Scientist: A histidine stands out at this site on SKA complex subunit 1, on the edge of a hydrophobic patch bordered by basic side chains.

The target is: MKSRLTYCQINDIIKEINKAVVSKYKIMHQPKASMSSVKRNLYQRFINEETKDTKGHHFIVEADIKEFTALKVDKRFYVIMHILRHCHRLSEVRGGGLTRYVIT

The starting minibinder is: SREERLRRLSRIAKEAVIILSFALLDNPIEDVLDEIEEIIRELSGYPEVVRALEPYFRRIRRAVREGKEDEIIDILKEMLDEVGNPAFFAQ

Modelled complex:
């Protein structure tokens, strides 16, 4: 049955997305004085992306997928994110022209 | 109950749309046609689901003939949104 194969694919993608979450928040919790210029630029972006609607939740955006994972942000990615949303494995929080993903 | 049946039909339909979506992502768009026929065969015990999906299958078949992969993707997203609501099967 192909259903079992698709759930394996879904779980693997969630694991990859979680790598981005871990990598982002590891940087956010690092002392600023110890950051390279690349990490300081990332940190500034992370702060600028926060909204009151993401308060209390870890979130990522497409740029984090590109930065921290092997996943390509292409049409395949967007179909998969749509599926994950309908499977209740992630939520979308939109604002200011930016989509934020919260793993659930 | 009727609500439990509608939720079951919704779950079955969602699974079918997800399978079809991965078939599109992993294969040439023409292989989606073979997958549609296999799904219809597998769902022979659920004629309500097949009947509800049939308009979408027709649209997908046309888009495949025309080579419009982005249109197929849009149809699959629409299907998933619609069948994800059990009320869709109340008709």
């Amino acid at each position: 049955m192909k259903s079992r194969l698709t759930y394996c694919q879904i779980n693997d993608i969630i694991k990859e997305i979680n790598k981005a979450v871990v990598s982002k928040y590891k940087i956010m919790h690092q002392p600023k004085a110890s950051m390279s210029s690349v990490k300081r630029n990332l940190y500034q972006r992370f702060i600028n992306e926060e909204t009151k609607d993401t308060k209390g939740h870890h979130f990522i955006v497409e740029a984090d997928i590109k930065e921290f994972t092997a996943l390509k942000v292409d049409k395949r990615f967007y179909v998969i994110m749509h599926i994950l949303r309908h499977c209740h494995r992630l939520s979308e929080v939109r604002g200011g022209g930016l989509t934020r993903y919260v793993i659930t | 109950s009727r609500e439990e049946r509608l939720r079951r039909l919704s779950r079955i339909a969602k699974e079918a749309v997800i399978i079809l979506s991965f078939a599109l992502l992993d294969n040439p768009i023409e292989d989606v046609l073979d997958e549609i026929e296999e799904i219809i065969r597998e769902l022979s015990g659920y004629p309500e689901v097949v009947r509800a999906l049939e308009p979408y299958f027709r649209r997908i078949r046309r888009a495949v003939r025309e080579g419009k992969e982005d249109e197929i993707i849009d149809i699959l997203k629409e299907m998933l949104d619609e069948v994800g609501n059990p009320a869709f099967f109340a008709q």

How do they meet?

Colleague: The structures and outcomes here are all computed rather than measured, so every statement about binding is a prediction from a modelled interface. That histidine is the target's His86. Binder helix 1 lays Ile18, Phe22 and Leu25 across the patch around target Val79 and Ile83, while helix 4 runs from target Lys75 to His86. The best design so far serves as each mutant's parent.

Scientist: What is the expected outcome of Asp26Ser?

Colleague: Probably unchanged binding, so the parent stays. Serine on helix 1 keeps the hydrogen bond to target Gln9 but loses the salt bridge to Arg76. That arginine finds binder Glu69 and the binder backbone instead, which may compensate.

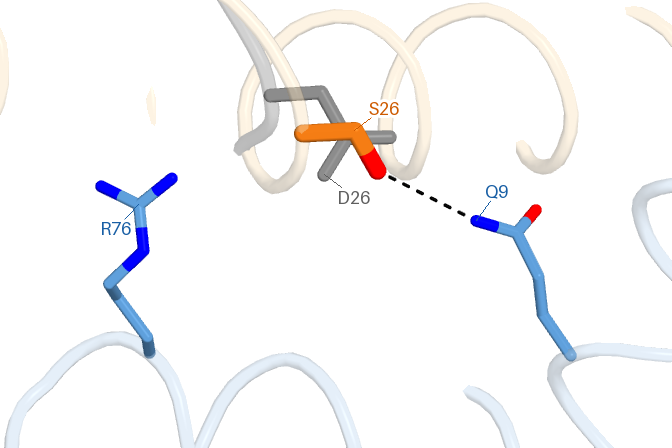
Asp26Ser beside target Gln9 and Arg76, with the old side chain gray, the new one orange and target residues blue. The close-ups each come from a single predicted structure, whose polar contacts are dashed; some don't hold up in repeat predictions, and the text doesn't count them.

Scientist: Does Leu25Glu improve binding?

Colleague: No, predicted binding is far worse. The leucine rests against target Arg76 and Val79, whereas the mutant has no reliable placement. Burying a carboxylate there probably costs more than the arginine can repay.

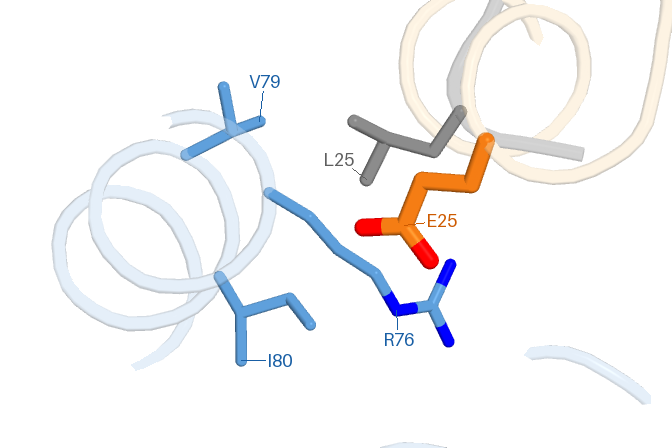
Leu25Glu laid onto the parent's pose, with target Arg76, Val79 and Ile80.

Scientist: Is Ile73Tyr worth synthesizing for tighter binding?

Colleague: Yes, it is predicted to bind better, and becomes the parent. On helix 4, isoleucine touches target Lys75 and Val79; tyrosine also reaches Arg76, its ring plausibly suiting the long stems of those basic residues. Salt bridges also appear from binder Asp74 to target Lys75 and binder Asp81 to target Arg85.

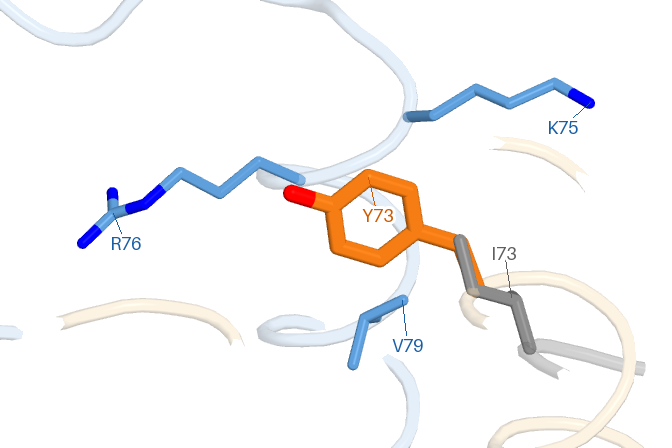
Ile73Tyr with target Lys75, Arg76 and Val79.

Scientist: Could you tell me whether Asp81His makes a weaker binder?

Colleague: Yes, a much weaker one in the prediction. The aspartate hydrogen-bonds to target His82 and His86 and pairs with Arg85. Histidine gives no dependable complex, probably because that network favors a compact, negative group.

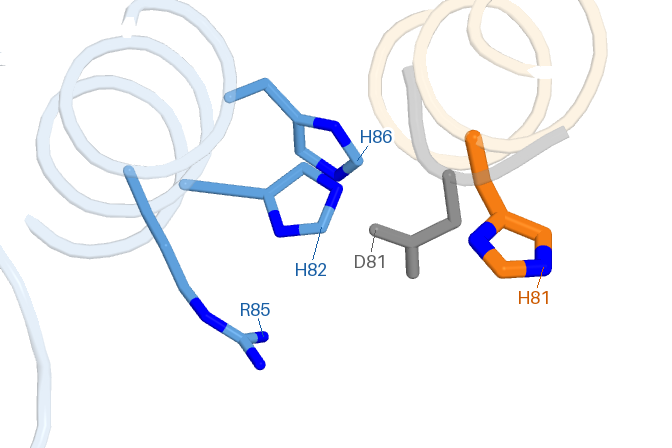
Asp81His with target His82, Arg85 and His86.

Scientist: What should I expect from Phe22His?

Colleague: Greatly diminished predicted binding. Phenylalanine nestles among target Thr6, Gln9, Ile10, Ile13 and Ile83. With histidine the docking is uncertain, suggesting that a smaller, polar ring serves those isoleucines poorly.

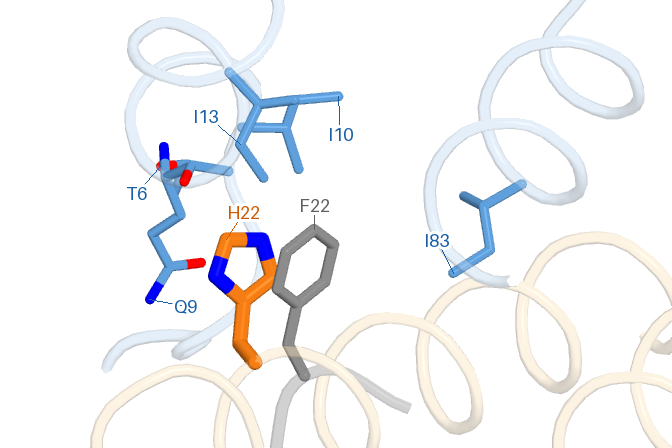
Phe22His with target Thr6, Gln9, Ile10, Ile13 and Ile83.

Scientist: Does Leu80Tyr improve binding?

Colleague: No, it is computed to be far worse. This helix 4 leucine fits against target His82, Ile83 and His86. The mutant finds no convincing position, perhaps because tyrosine is too bulky for that space.

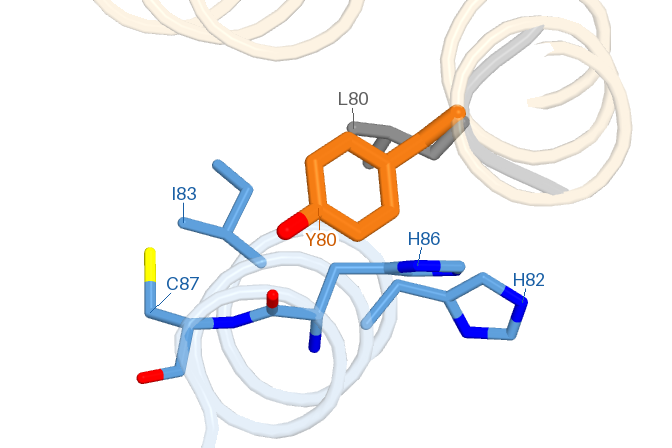
Leu80Tyr laid onto the parent's pose, with target His82, Ile83, His86 and Cys87.

Scientist: Is Glu15Thr/Glu35Trp/Gly84Thr worth making?

Colleague: No, it is expected to bind worse. Binder position 15 loses its hydrogen bond to target Ser3, and position 35, on helix 2, loses its salt bridge to target Lys2. The new Thr84 touches and hydrogen-bonds to target His86. The losses may outweigh that gain, but the individual effects can't be separated.

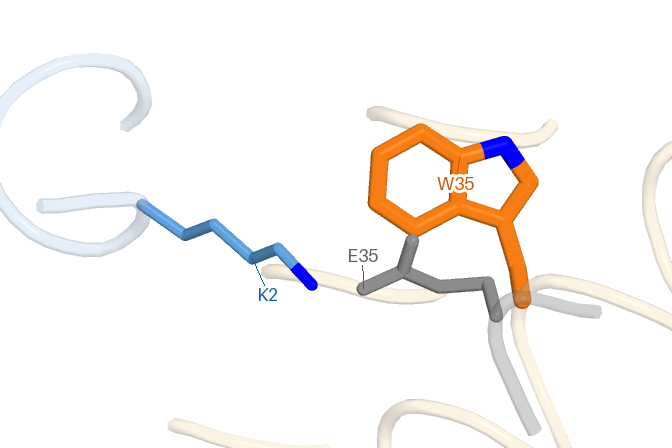
Glu35Trp with target Lys2.

Scientist: Would Leu24Phe/Glu42Tyr/Gly84Ala weaken binding?

Colleague: No, it is predicted to strengthen it, and all three mutations join the parent. Alanine on helix 4 sits against target His86, which glycine only grazes. Binder positions 24 and 42, on helices 1 and 2, make no lasting target contact before or after. Elsewhere, binder Leu25 regains contact with target Val79, and binder Asp70 replaces Asp74 in pairing with target Lys75. No single mutation can take the credit.

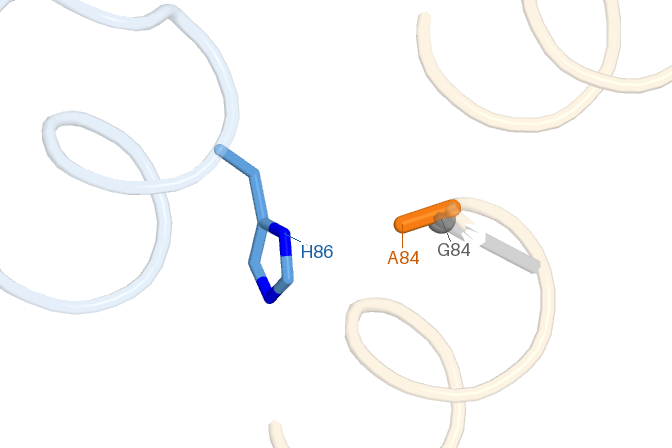
Gly84Ala with target His86.

Scientist: What is the likely outcome of Leu25Gln?

Colleague: Sharply diminished binding, as modelled. Leucine now touches target Arg76, Val79 and Ile80, while glutamine keeps only Arg76. As with glutamate, a polar side chain seems unable to replace the hydrophobic packing.

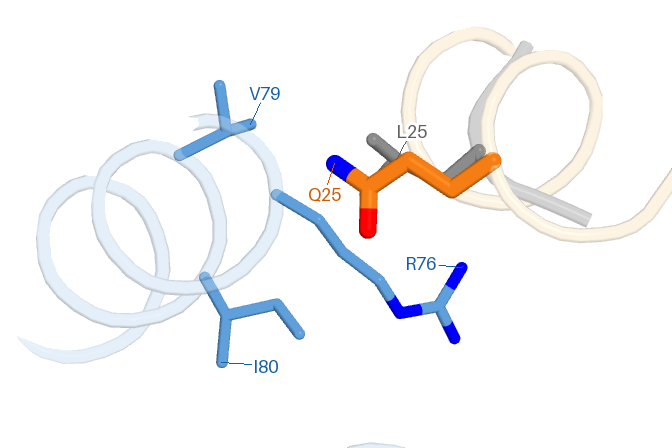
Leu25Gln with target Arg76, Val79 and Ile80.

Scientist: Does Ile19Glu help binding?

Colleague: No, the prediction is roughly neutral, and it isn't kept. Glutamate on helix 1 still lies against target Lys2 and adds a hydrogen bond to Ser3, but binder Glu15 and Ile18 lose some packing. This polar edge apparently accepts either residue.

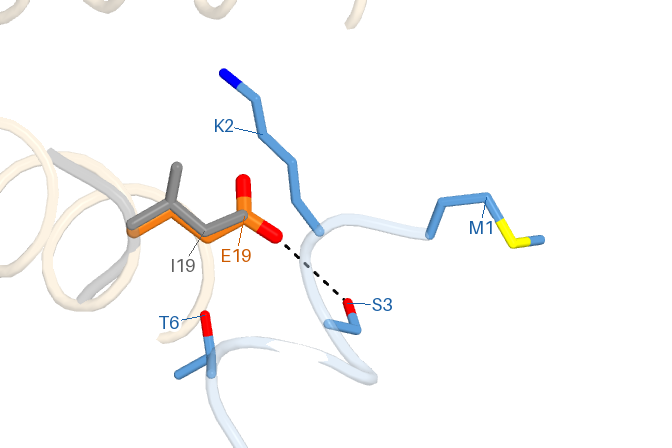
Ile19Glu with target Met1, Lys2, Ser3 and Thr6.

Scientist: If I want tighter binding, is Glu15Asp/Phe22Tyr/Asp81Ser worth synthesizing?

Colleague: No, it is predicted to bind far worse, with no trustworthy arrangement on the target. It shortens the side chain reaching target Ser3, adds a hydroxyl near the target's isoleucines and removes the charge paired with target Arg85. Any of these could contribute.

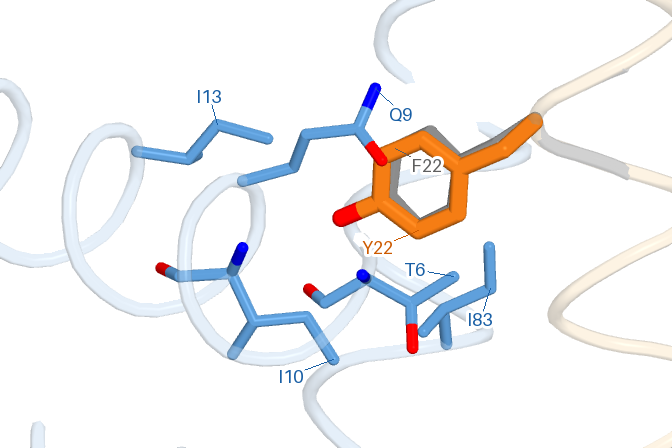
Phe22Tyr laid onto the parent's pose, with target Thr6, Gln9, Ile10, Ile13 and Ile83.

Scientist: I wonder whether Tyr73Trp gives a weaker binder.

Colleague: Yes, far weaker by prediction. Both rings touch target Lys75, Arg76 and Val79, so those contacts don't explain it. The larger ring may disturb its neighbors: binder Leu25 loses target Val79, and binder Asp26 and Asp70 lose their salt bridges, although Asp74 regains one.

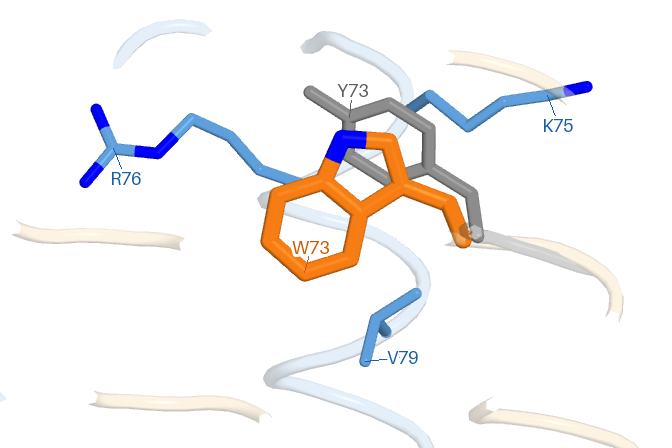
Tyr73Trp with target Lys75, Arg76 and Val79.

Scientist: What is expected of Glu15Asn/Ala16Val/Asp70Tyr?

Colleague: Much poorer computed binding. In the parent, Glu15 hydrogen-bonds to target Ser3, Asp70 on helix 4 pairs with target Lys75, and Ala16 has no regular target contact. The mutant can't be placed reliably. Losing both acids may matter, but the cause is unresolved.

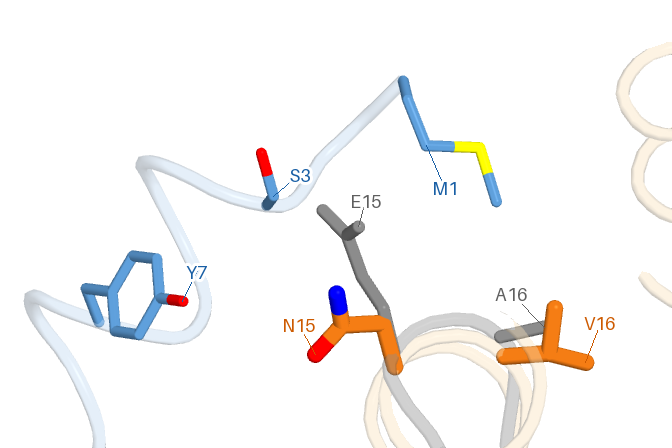
Glu15Asn/Ala16Val laid onto the parent's pose, with target Met1, Ser3 and Tyr7.

Scientist: Does Lys14Val/Glu15Leu/Leu25Ala improve binding?

Colleague: No, modelled binding is far worse, and no clear complex emerges. These helix 1 positions ordinarily meet target His86, Ser3 and the Val79 patch, respectively. Harm from trimming binder Leu25 would fit the earlier mutants, though this one doesn't isolate it.

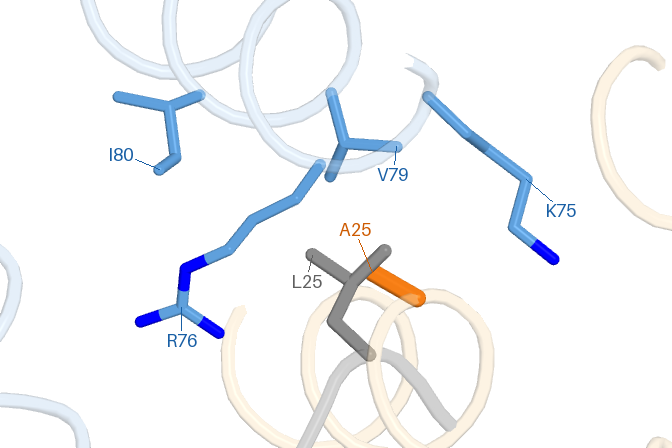
Leu25Ala with target Lys75, Arg76, Val79 and Ile80.

Scientist: Would Ser21Phe be worth making?

Colleague: No, it is expected to bind much worse. The helix 1 serine only brushes target Val79 and Ile83, and phenylalanine presses against both. However, binder Glu15, Ile18 and Phe22 lose packing with target Ser3, Thr6 and Ile13, respectively. The ring may wedge the helix away.

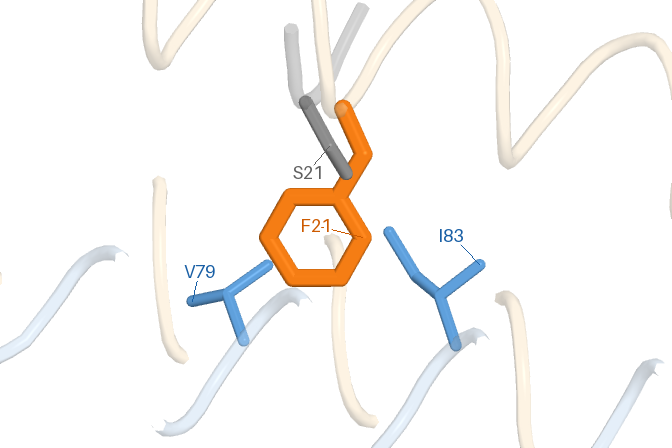
Ser21Phe with target Val79 and Ile83.

Scientist: Can you tell me if Ala84Glu weakens the binder?

Colleague: Not weaker, just equivalent in the prediction, so alanine stays. Glutamate keeps the contact with target His86 and adds a hydrogen bond, whose benefit may be offset by restraining a flexible, well-hydrated side chain.

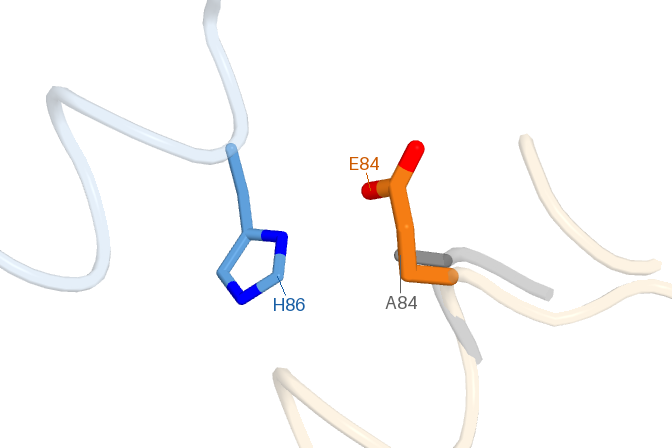
Ala84Glu with target His86.

Scientist: What is the expected outcome of Lys14Leu?

Colleague: Improved predicted binding, so it carries forward. Lysine touches target His86 and hydrogen-bonds to its backbone; leucine keeps only the packing, and binder Leu80 loses contact with target His82. The contacts don't explain the gain, though removing a positive charge near a basic surface might help.

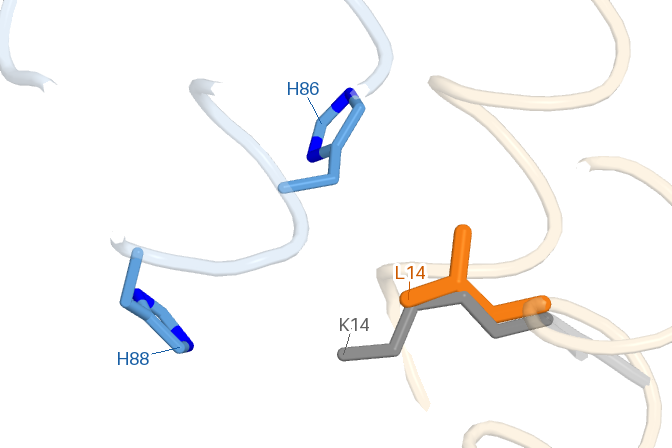
Lys14Leu with target His86 and His88.

Scientist: Which design comes out best overall?

Colleague: The one carrying Lys14Leu/Leu24Phe/Glu42Tyr/Ile73Tyr/Gly84Ala, which has a confidently modelled interface and is predicted to bind far better than the start.

Its sequence is: SREERLRRLSRIALEAVIILSFAFLDNPIEDVLDEIEEIIRYLSGYPEVVRALEPYFRRIRRAVREGKEDEIYDILKEMLDEVANPAFFAQ

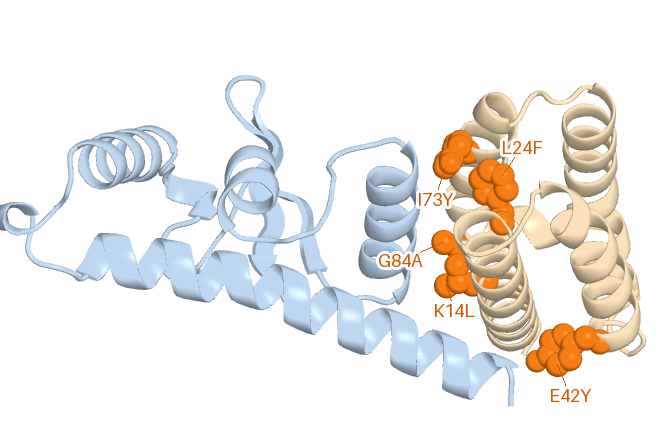
The final complex, with the target pale blue, the binder pale orange and side chains that differ from the start as orange spheres.

Scientist: So what does this target want from a binder?

Colleague: The predictions favor a closely fitted hydrophobic center: binder Phe22 against target Ile10, Ile13 and Ile83, binder Leu25 against target Val79 and Ile80, and binder Leu80 against target Ile83, with a small residue at binder position 21. Tyrosine suits binder position 73 better than isoleucine or tryptophan. Beside target His86, they prefer leucine to lysine at binder position 14, and accept alanine or glutamate at 84.

Around that center they favor acids facing the target's basic residues, most clearly binder Asp81 at target His82, Arg85 and His86. Binder Glu15, Glu35 and Asp70 also remain, though their value is less certain because they change only in combinations, while positions 19 and 26 allow some variation. The predictions argue against polar replacements at binder positions 22 and 25 and extra bulk at 21 and 80. An added contact is no guarantee of improvement, especially when neighboring residues lose theirs.